A phenylalanine on a short loop marks one side of this site on the YqaJ viral recombinase domain-containing protein from Macrosiphini. Beside it runs a leucine-rich helical surface bordered by charged residues.

Target sequence: MNIKRQHQCNEWHLERRKRLTASVFGKLCKMRQTTSREKVIKEMLYGTFSGNVATRYGIAHEDMAKEELEKIIGKKIESAGLFVDANLQFLAASPDGLIDNDSLVEIKCPASAKSFTPEEGILMKKIKSCTIENGQLHLKRNDSYFYQVQGQLHITRKMFCYFCIWTPKGLMYEKIEKDDDFWDKNMKSQLTTFFTEYFLSEVLKDSLILNE

The starting binder is a 71-residue minibinder that meets the site with two helices: QDFSGLSDEEIKEKLIEILIKIILELITFIEDIIKEQKKNGGDKELFKRVIKIVAEIVESLIKIVRFLLRL

Backbone model:
């Protein structure tokens, strides 16, 4: 289910707030048993924590990166809203764009590599999420971004994601295919358990207090 | 829905999905009632009683979901 809003209204924020969003899936699926669930949940529900310099840099350059990707692939990137999984309705995704009927866009603008091309940034280990394989970008399967991409593909029921690394010096992308086995083995159960055992009770408590 | 072709595990999974959907809808209902009370006013004591009842239902449904997950 796609919840598209031209402006992100209070209703959109409340619906997103009650759900696990794909950007946190890697963290939730990979965290150790010793990691404080309370601290993670507080960050998710009340977090201004993601307002660091790197996050602001990425937001500021996303539109420019989209325009450059459109030129390279020869396709228009349409805006996307919030998607809620049709069956697992506690899961949501906000992909950076849509291409055709079968594809998503996810763009990363890493501040750590702003002085380098994406390839240079990867080879110099300024970008650690990816490798270069036969001259092409490859997102590591153990990286949190891979979990985000697979989460978005499963939630939106799309087949491919154009995963894009952008810097002022250049752009690389990988067309990543949905991997149902990865989802089933590494993500679905962990997300369901986290939501039901920890997150859901806090959502209820938060709603009872509700912006008083 | 035809349950004759589903394994016990598939039925359990569908029940969990349905219950979580209901829980989220009830939480949205609580939020909507609170929002309307603040906007339009009304009987604050009645409002608290209704919300308490719905919250207790949500808590019971959460326990059922957790039980199903442990099966």
């Amino acid at each position: 289910m796609n919840i598209k809003r031209q402006h992100q209204c209070n209703e959109w924020h409340l619906e997103r707030r009650k759900r696990l969003t794909a950007s946190v899936f890697g963290k939730l699926c990979k965290m150790r048993q010793t990691t404080s669930r309370e601290k993670v949940i507080k960050e998710m529900l009340y977090g201004t924590f993601s307002g660091n310099v790197a996050t602001r840099y990425g937001i500021a350059h996303e539109d420019m990166a989209k325009e450059e990707l459109e030129k390279i692939i020869g396709k228009k990137i349409e805006s996307a809203g919030l998607f809620v999984d049709a069956n697992l309705q506690f899961l949501a995704a906000s992909p950076d764009g849509l291409i055709d009927n079968d594809s998503l866009v996810e763009i990363k603008c890493p501040a750590s590599a702003k002085s380098f091309t994406p390839e240079e940034g990867i080879l110099m280990k300024k970008i650690k999420s990816c490798t270069i394989e036969n001259g092409q970008l490859h997102l590591k399967r153990n990286d949190s971004y891979f979990y985000q991409v697979q989460g978005q593909l499963h939630i939106t029921r799309k087949m491919f994601c154009y995963f894009c690394i952008w810097t002022p010096k250049g752009l690389m992308y990988e067309k990543i295919e949905k991997d149902d086995d990865f989802w089933d083995k590494n993500m679905k159960s962990q997300l369901t358990t986290f939501f039901t055992e920890y997150f859901l009770s806090e959502v209820l408590k938060d709603s009872l207090i509700l912006n008083e | 829905q035809d349950f004759s072709g589903l394994s016990d595990e598939e039925i359990k999974e569908k029940l969990i999905e349905i219950l979580i959907k209901i829980i989220l809808e009830l939480i949205t209902f609580i939020e909507d009632i609170i929002k309307e009370q603040k906007k339009n006013g009304g009987d604050k004591e009645l409002f608290k009683r209704v919300i308490k009842i719905v919250a207790e239902i949500v808590e019971s449904l959460i326990k059922i979901v957790r039980f199903l997950l442990r099966l």

Every structure and binding outcome here comes from prediction, and none has been measured. Each step is compared with the baseline, the best design so far. Edits are always in the binder, and target residues are labelled as such.

## Step 1: positions 32 and 62

Asp32→Asn with Ile62→His is expected to leave binding about as is. Position 32 has no lasting target contact either way. On helix 2, His62 still lies against target Leu200 and adds a hydrogen bond to the backbone of target Thr196, but Arg66 loses its own bond there, among other contacts. Gain and loss may cancel, and the baseline stays.

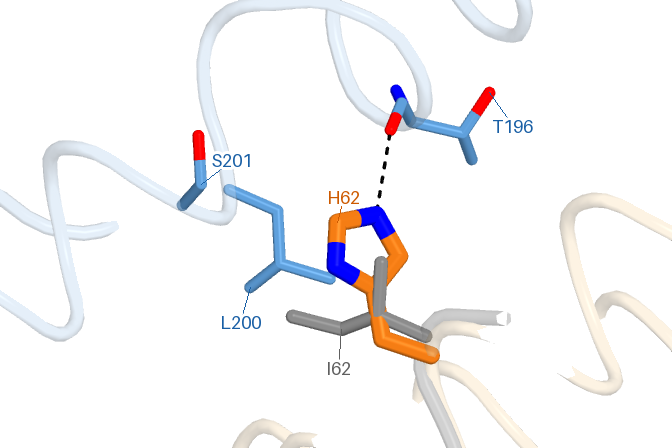
Ile62→His near target Thr196, Leu200 and Ser201, with the old side chain gray, the new one orange and target residues blue. Throughout, dashed lines are the polar contacts of just the one model drawn; the text goes by what most predictions agree on, which may be fewer bonds.

## Step 2: positions 38 and 65

Computed for Lys38→Arg with Val65→Leu: essentially unaltered binding. Arginine makes the same hydrogen bond as lysine to the backbone of target Leu210, and leucine rests on target Thr196 as valine does. Both preserve the chemistry, and neither is kept.

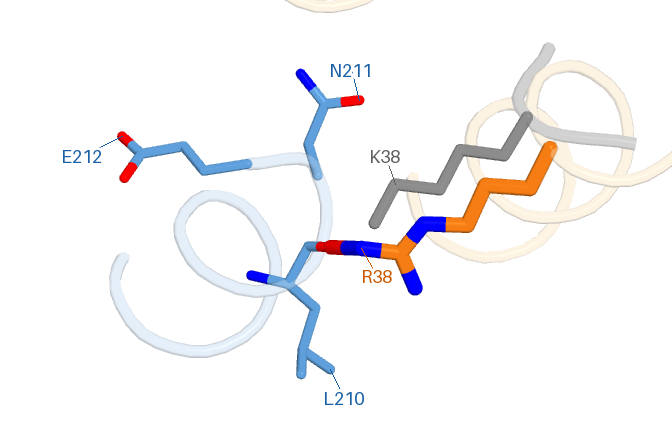
Lys38→Arg beside target Leu210, Asn211 and Glu212.

## Step 3: positions 17, 23 and 27

From what the model says, combining Glu17→Ala, Ile23→Trp and Ile27→Thr likely diminishes binding greatly. In the baseline, these helix 1 residues touch target Leu88, target Leu200, and target Lys18, Val203 and Leu204, respectively. The variant cannot be placed reliably, so crowding by tryptophan and lost hydrophobic contact at 27 are only guesses. The edits are dropped.

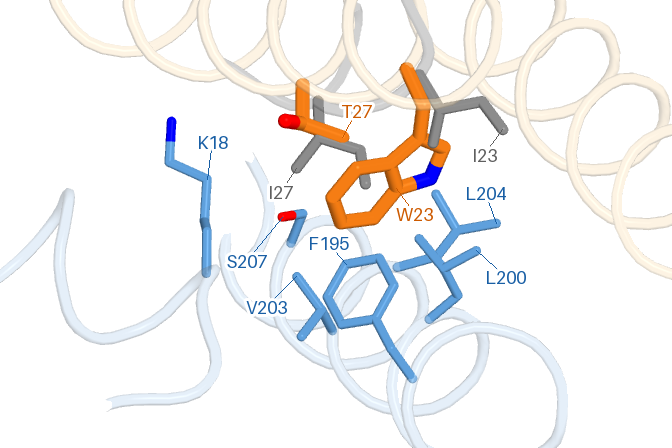
Ile27→Thr and Ile23→Trp among target Lys18, Leu200, Val203 and Leu204.

## Step 4: positions 13, 17 and 66

Glu13→Arg, Glu17→Arg and Arg66→Leu are together expected to weaken binding sharply. Reversing the charge at 13 removes a salt bridge to target Lys188, and binder residue 17 shifts from target Leu88 to target Asn87. Leu66 touches target Thr196 and Glu197 but gives up arginine's hydrogen bonds and its salt bridge to the latter. Lost charge pairing is a plausible cause, and the baseline stands.

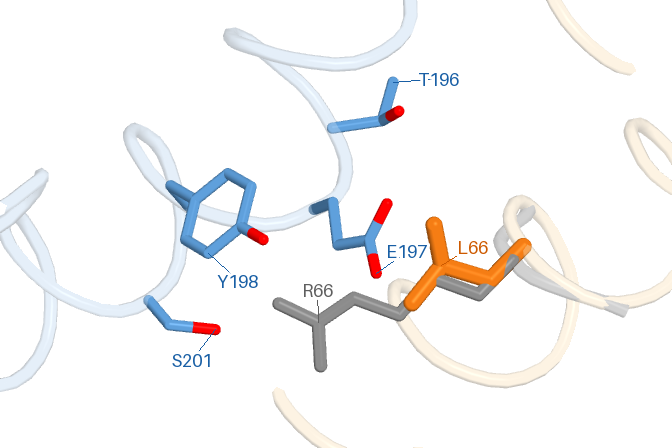
Arg66→Leu near target Thr196, Glu197 and Ser201.

## Step 5: positions 20, 34 and 65

Computed for Ile20→Val, Ile34→Val and Val65→Leu: weaker binding. Val20 keeps target Phe90 but no longer reaches target Thr196, which Leu65 still touches. Residue 34 goes from grazing target Ser207 and Leu210 to resting on target Asn211. Since Leu65 is tolerated in step 2, the shortened isoleucines are the likelier culprits. Nothing carries forward.

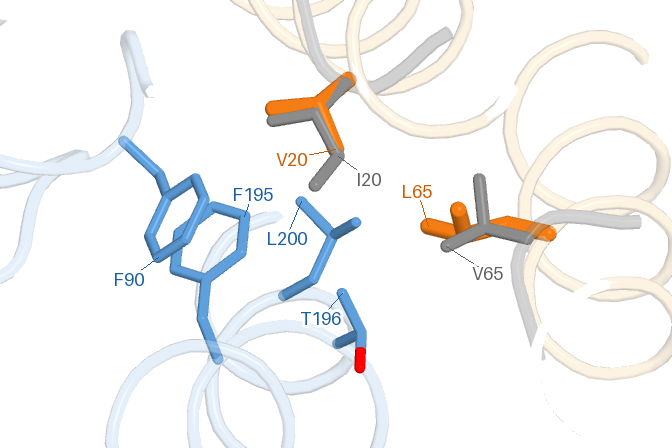
Ile20→Val and Val65→Leu with target Phe90, Phe195, Thr196 and Leu200.

## Step 6: positions 31 and 33

The model suggests that Glu31→Asp with Ile33→Leu has little effect on binding. The shorter acid retains the salt bridge to target Lys18 and the hydrogen bond to target Ser207, so the carboxylate may matter more than its reach. Position 33 stays out of the interface. The baseline is unchanged.

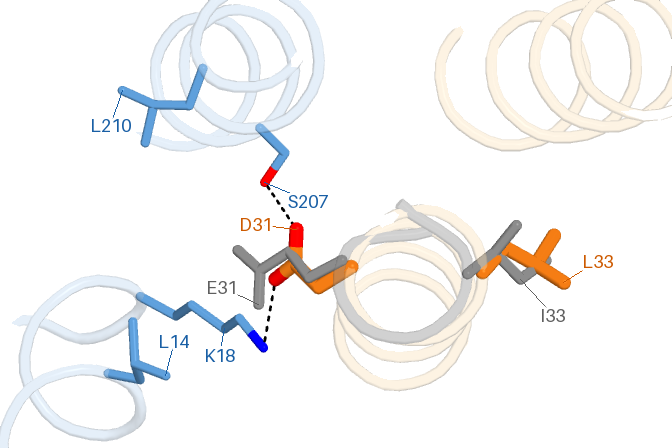
Glu31→Asp and Ile33→Leu, shown with target Lys18, Ser207 and Leu210.

## Step 7: positions 20 and 31

Ile20→Val with Glu31→Asp is expected to weaken binding. Asp31 again holds both polar contacts, while Val20 stays on target Phe90 and trades target Thr196 for target Phe195. Comparison with step 6 points to the valine, which perhaps fills this space less well in the present baseline. Both edits are discarded.

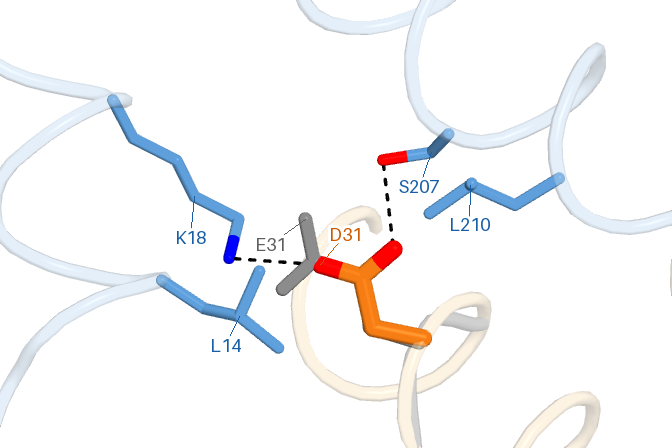
Glu31→Asp near target Leu14, Lys18, Ser207 and Leu210.

## Step 8: positions 27, 31 and 34

Computed for Ile27→Asn, Glu31→Leu and Ile34→Gln: much weaker binding. No trustworthy bound structure emerges. Judging from the old contacts, asparagine would put a polar group against target Val203 and Leu204, and leucine could not pair with target Lys18. Gln34 replaces only a glancing contact, though its share is unknown. The set is rejected.

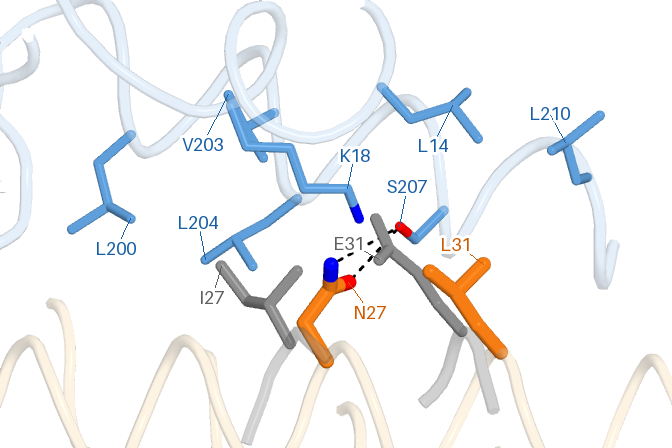
Ile27→Asn and Glu31→Leu with target Lys18, Val203, Leu204 and Ser207.

## Step 9: positions 21, 55 and 65

According to the model, Lys21→Ser, Ala55→Met and Val65→Glu likely diminish binding severely. Ser21 still touches target Gln89, Met55 spans target Leu204 as well as Leu208, and Glu65 adds a hydrogen bond to target Thr196. Meanwhile Glu59 leaves target Leu204, and Arg66 loses some contact with target Glu197. These mixed changes do not explain so large a drop, though partly burying a charge at 65 could contribute. The baseline stays.

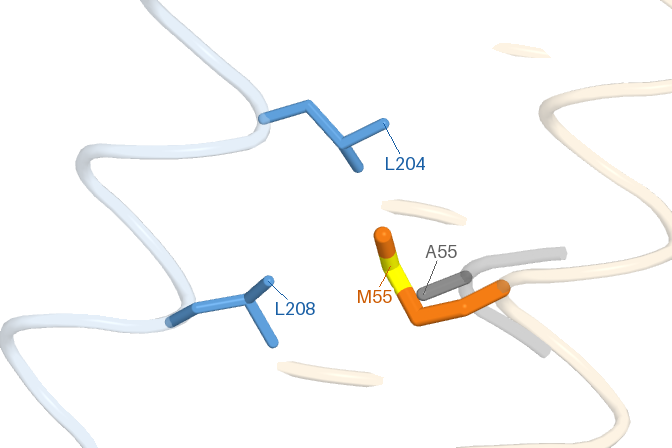
Ala55→Met beside target Leu204 and Leu208.

## Step 10: positions 21, 27 and 28

Lys21→Ser, Ile27→Lys and Thr28→Tyr are expected to weaken binding greatly. The complex is too uncertain to read new contacts from. Lysine at 27 would bring a positive charge to a hydrophobic patch beside target Lys18, and bulky tyrosine replaces a threonine that hydrogen bonds to that same target residue. Either could hurt, as could changing Lys21 against target Gln89. None is kept.

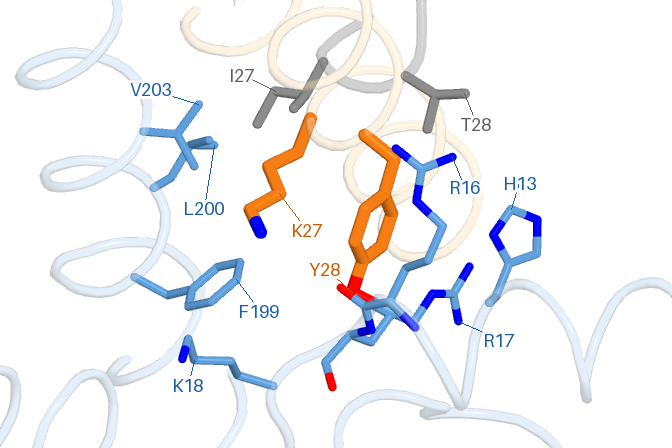
Ile27→Lys and Thr28→Tyr near target Arg17, Lys18, Leu200 and Val203.

## Step 11: positions 38, 55 and 59

Computed for Lys38→Tyr, Ala55→Thr and Glu59→Ile: about the same binding. Tyr38 keeps the bond to the backbone of target Leu210 and also leans on that residue. Residue 55 moves from target Leu208 to target Leu204, which residue 59 touches before and after. These positions seem permissive, and the baseline is retained.

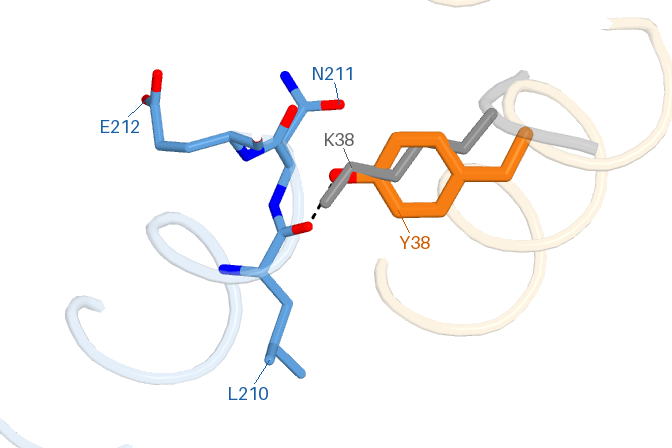
Lys38→Tyr beside target Leu210, Asn211 and Glu212.

## Step 12: positions 17, 31 and 38

From what the model says, Glu17→Asp, Glu31→Leu and Lys38→Ser likely diminish binding a great deal. Asp17 only brushes target Asn87 and Leu88. Leu31 touches target Ser207 but loses the acid's salt bridge and hydrogen bond, and Ser38 falls short of target Leu210. Stripping several polar anchors from helix 1 probably adds up, and the edits are dropped.

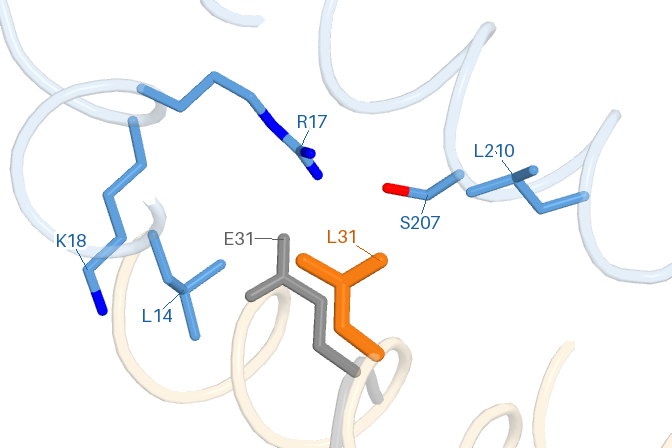
Glu31→Leu with target Arg17, Lys18 and Ser207.

## Step 13: positions 32 and 47

Asp32→Asn with Phe47→Lys is expected to leave binding roughly as is. Neither position engages the target before or after, which may be why. Elsewhere, Thr28 gains a hydrogen bond to target Glu15 and Lys38 loses its bond to target Leu210. The baseline stays.

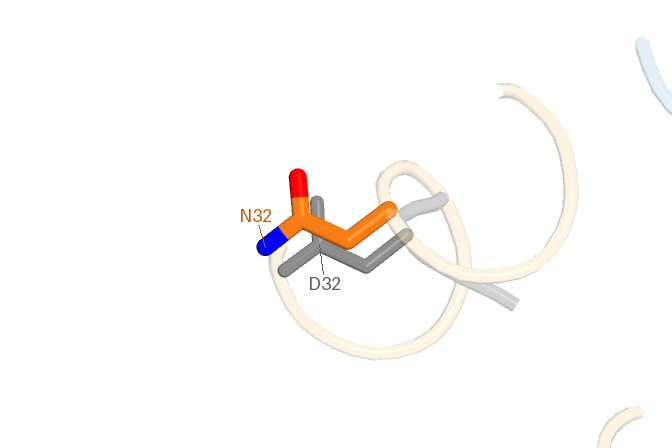
Asp32→Asn, with no target residue near enough to draw.

## Step 14: positions 51, 65 and 67

Computed for Ile51→Val, Val65→Leu and Phe67→Glu: little change in binding. Residue 51 skims target Leu208 and now target Asn211 too, residue 65 remains on target Thr196, and residue 67 stays off the target. The interface is hardly altered, and no edit is adopted.

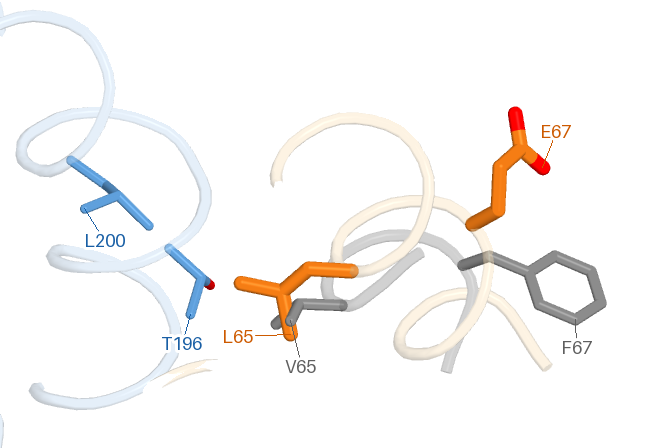
Val65→Leu and Phe67→Glu, shown with target Thr196 and Leu200.

## Step 15: positions 20 and 69

The model indicates that Ile20→Val with Leu69→Val likely enhances binding. Val20 keeps target Phe90 and lets go of target Thr196, while residue 69 stays on that threonine. Val20 appears in the poorer designs of steps 5 and 7, so either Val69 outweighs it or the two smaller side chains fit better together. The contacts do not settle which. Both edits enter the new baseline.

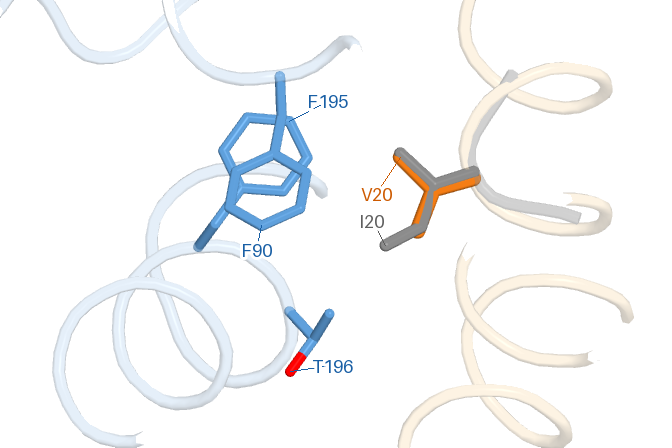
Ile20→Val near target Phe90, Phe195 and Thr196.

## Step 16: positions 17, 62 and 65

Glu17→Asp, Ile62→Leu and Val65→Leu are expected to improve binding. Asp17 keeps contact with target Asn87 and Leu88 and adds target Gln89, hydrogen bonding to its backbone. Nearby, Glu13 engages target Asn87 and Leu88, and Glu9 pairs with target Lys188. Leu62 and Leu65 stay on target Leu200 and Thr196, respectively.

A closer fit to the loop may outweigh the losses, which include Glu31's salt bridge to target Lys18. No edit is isolated, however, and Asp17 makes no such bond in step 12. All three join the baseline.

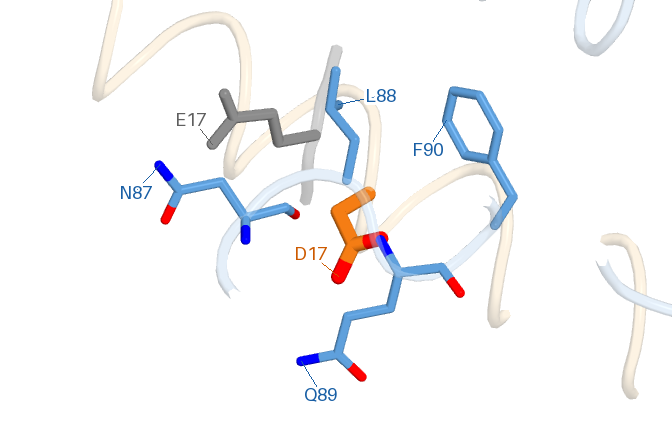
Glu17→Asp against target Asn87, Leu88, Gln89 and Phe90.

## Step 17: positions 38 and 62

Computed for Lys38→Arg with Leu62→His: far weaker binding. Arg38 preserves the bond to target Leu210. His62 keeps target Leu200, touches target Ser201 and bonds to the backbone of target Thr196, but Val20 loses target Leu200 and Ile16 loses target Leu88. Histidine is tolerated in step 1, as is Arg38 in step 2, so the cost seems to depend on context. Perhaps the polar ring disturbs the revised packing. Neither edit is kept.

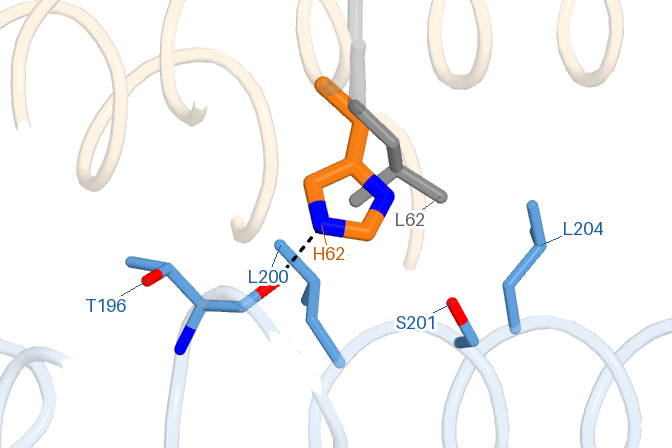
Leu62→His among target Thr196, Leu200, Ser201 and Leu204.

## Step 18: positions 17, 34 and 38

By the model's account, Asp17→Glu, Ile34→Val and Lys38→Arg likely diminish binding. The longer Glu17 touches only target Asn87, and the contacts that Glu9 and Glu13 gain in step 16 disappear. Val34 keeps target Asn211 but loses target Leu210, to which Arg38 still bonds. Glu31 regains target Lys18, apparently without making up the difference. This supports a role for aspartate at the loop, although Val34 may share the blame. The baseline holds.

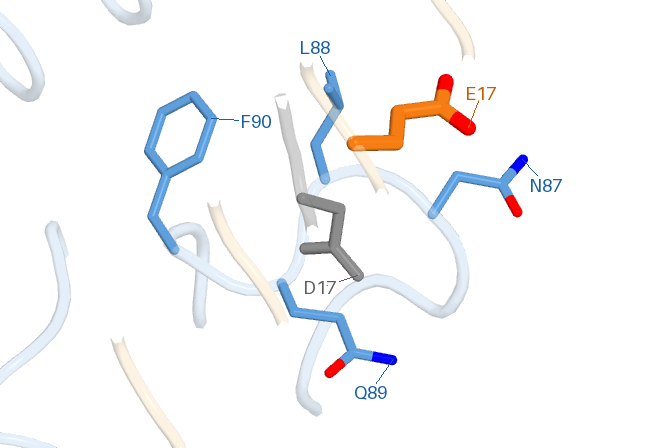
Asp17→Glu against target Asn87, Leu88, Gln89 and Phe90.

## The resulting design

The best design comes from step 16 and carries Glu17→Asp, Ile20→Val, Ile62→Leu, Val65→Leu and Leu69→Val. It is predicted to bind far better than the start, with a confidently modelled interface.

Final sequence: QDFSGLSDEEIKEKLIDILVKIILELITFIEDIIKEQKKNGGDKELFKRVIKIVAEIVESLLKILRFLVRL

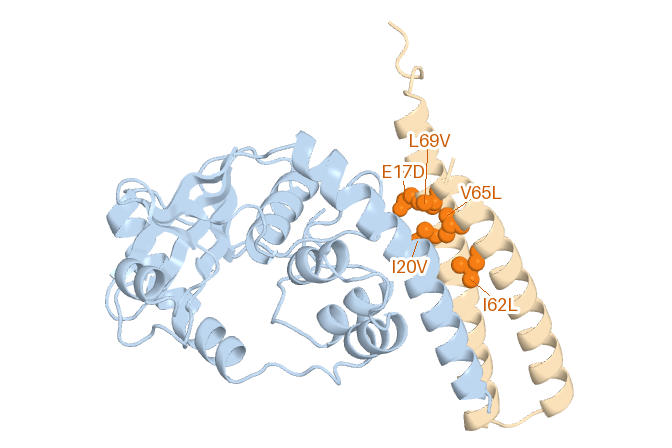
The whole final complex, with the target pale blue, the binder pale orange and side chains that differ from the start as orange spheres.

## What this target wants

The predictions favor an aliphatic center. Val20 meets target Phe90 and Phe195, while Ile23, Leu24 and Leu62 surround target Leu200. Ile27 and Val58 cover target Leu204, and Leu65 and Val69 cover target Thr196. Sizes are best chosen together, since valine at 20 is favored only in designs that also have valine at 69.

Around that center, they favor matched polar groups: acids at 9 and 13 for target Lys188, a short aspartate at 17 for the loop backbone, an acid at 31 for target Ser207 and either target Arg17 or Lys18, and arginines at 66 and 70 beside target Glu197. Position 38 accepts several long hydrogen bond donors, and positions 32, 33, 47 and 67 tolerate the changes tried.

What to avoid is inferred from combined edits. The predictions disfavor designs with a polar or charged residue at 27, tryptophan at 23, leucine at 31 or 66, valine at 34, arginines at 13 and 17, glutamate at 65, or histidine at 62 once the center has been repacked.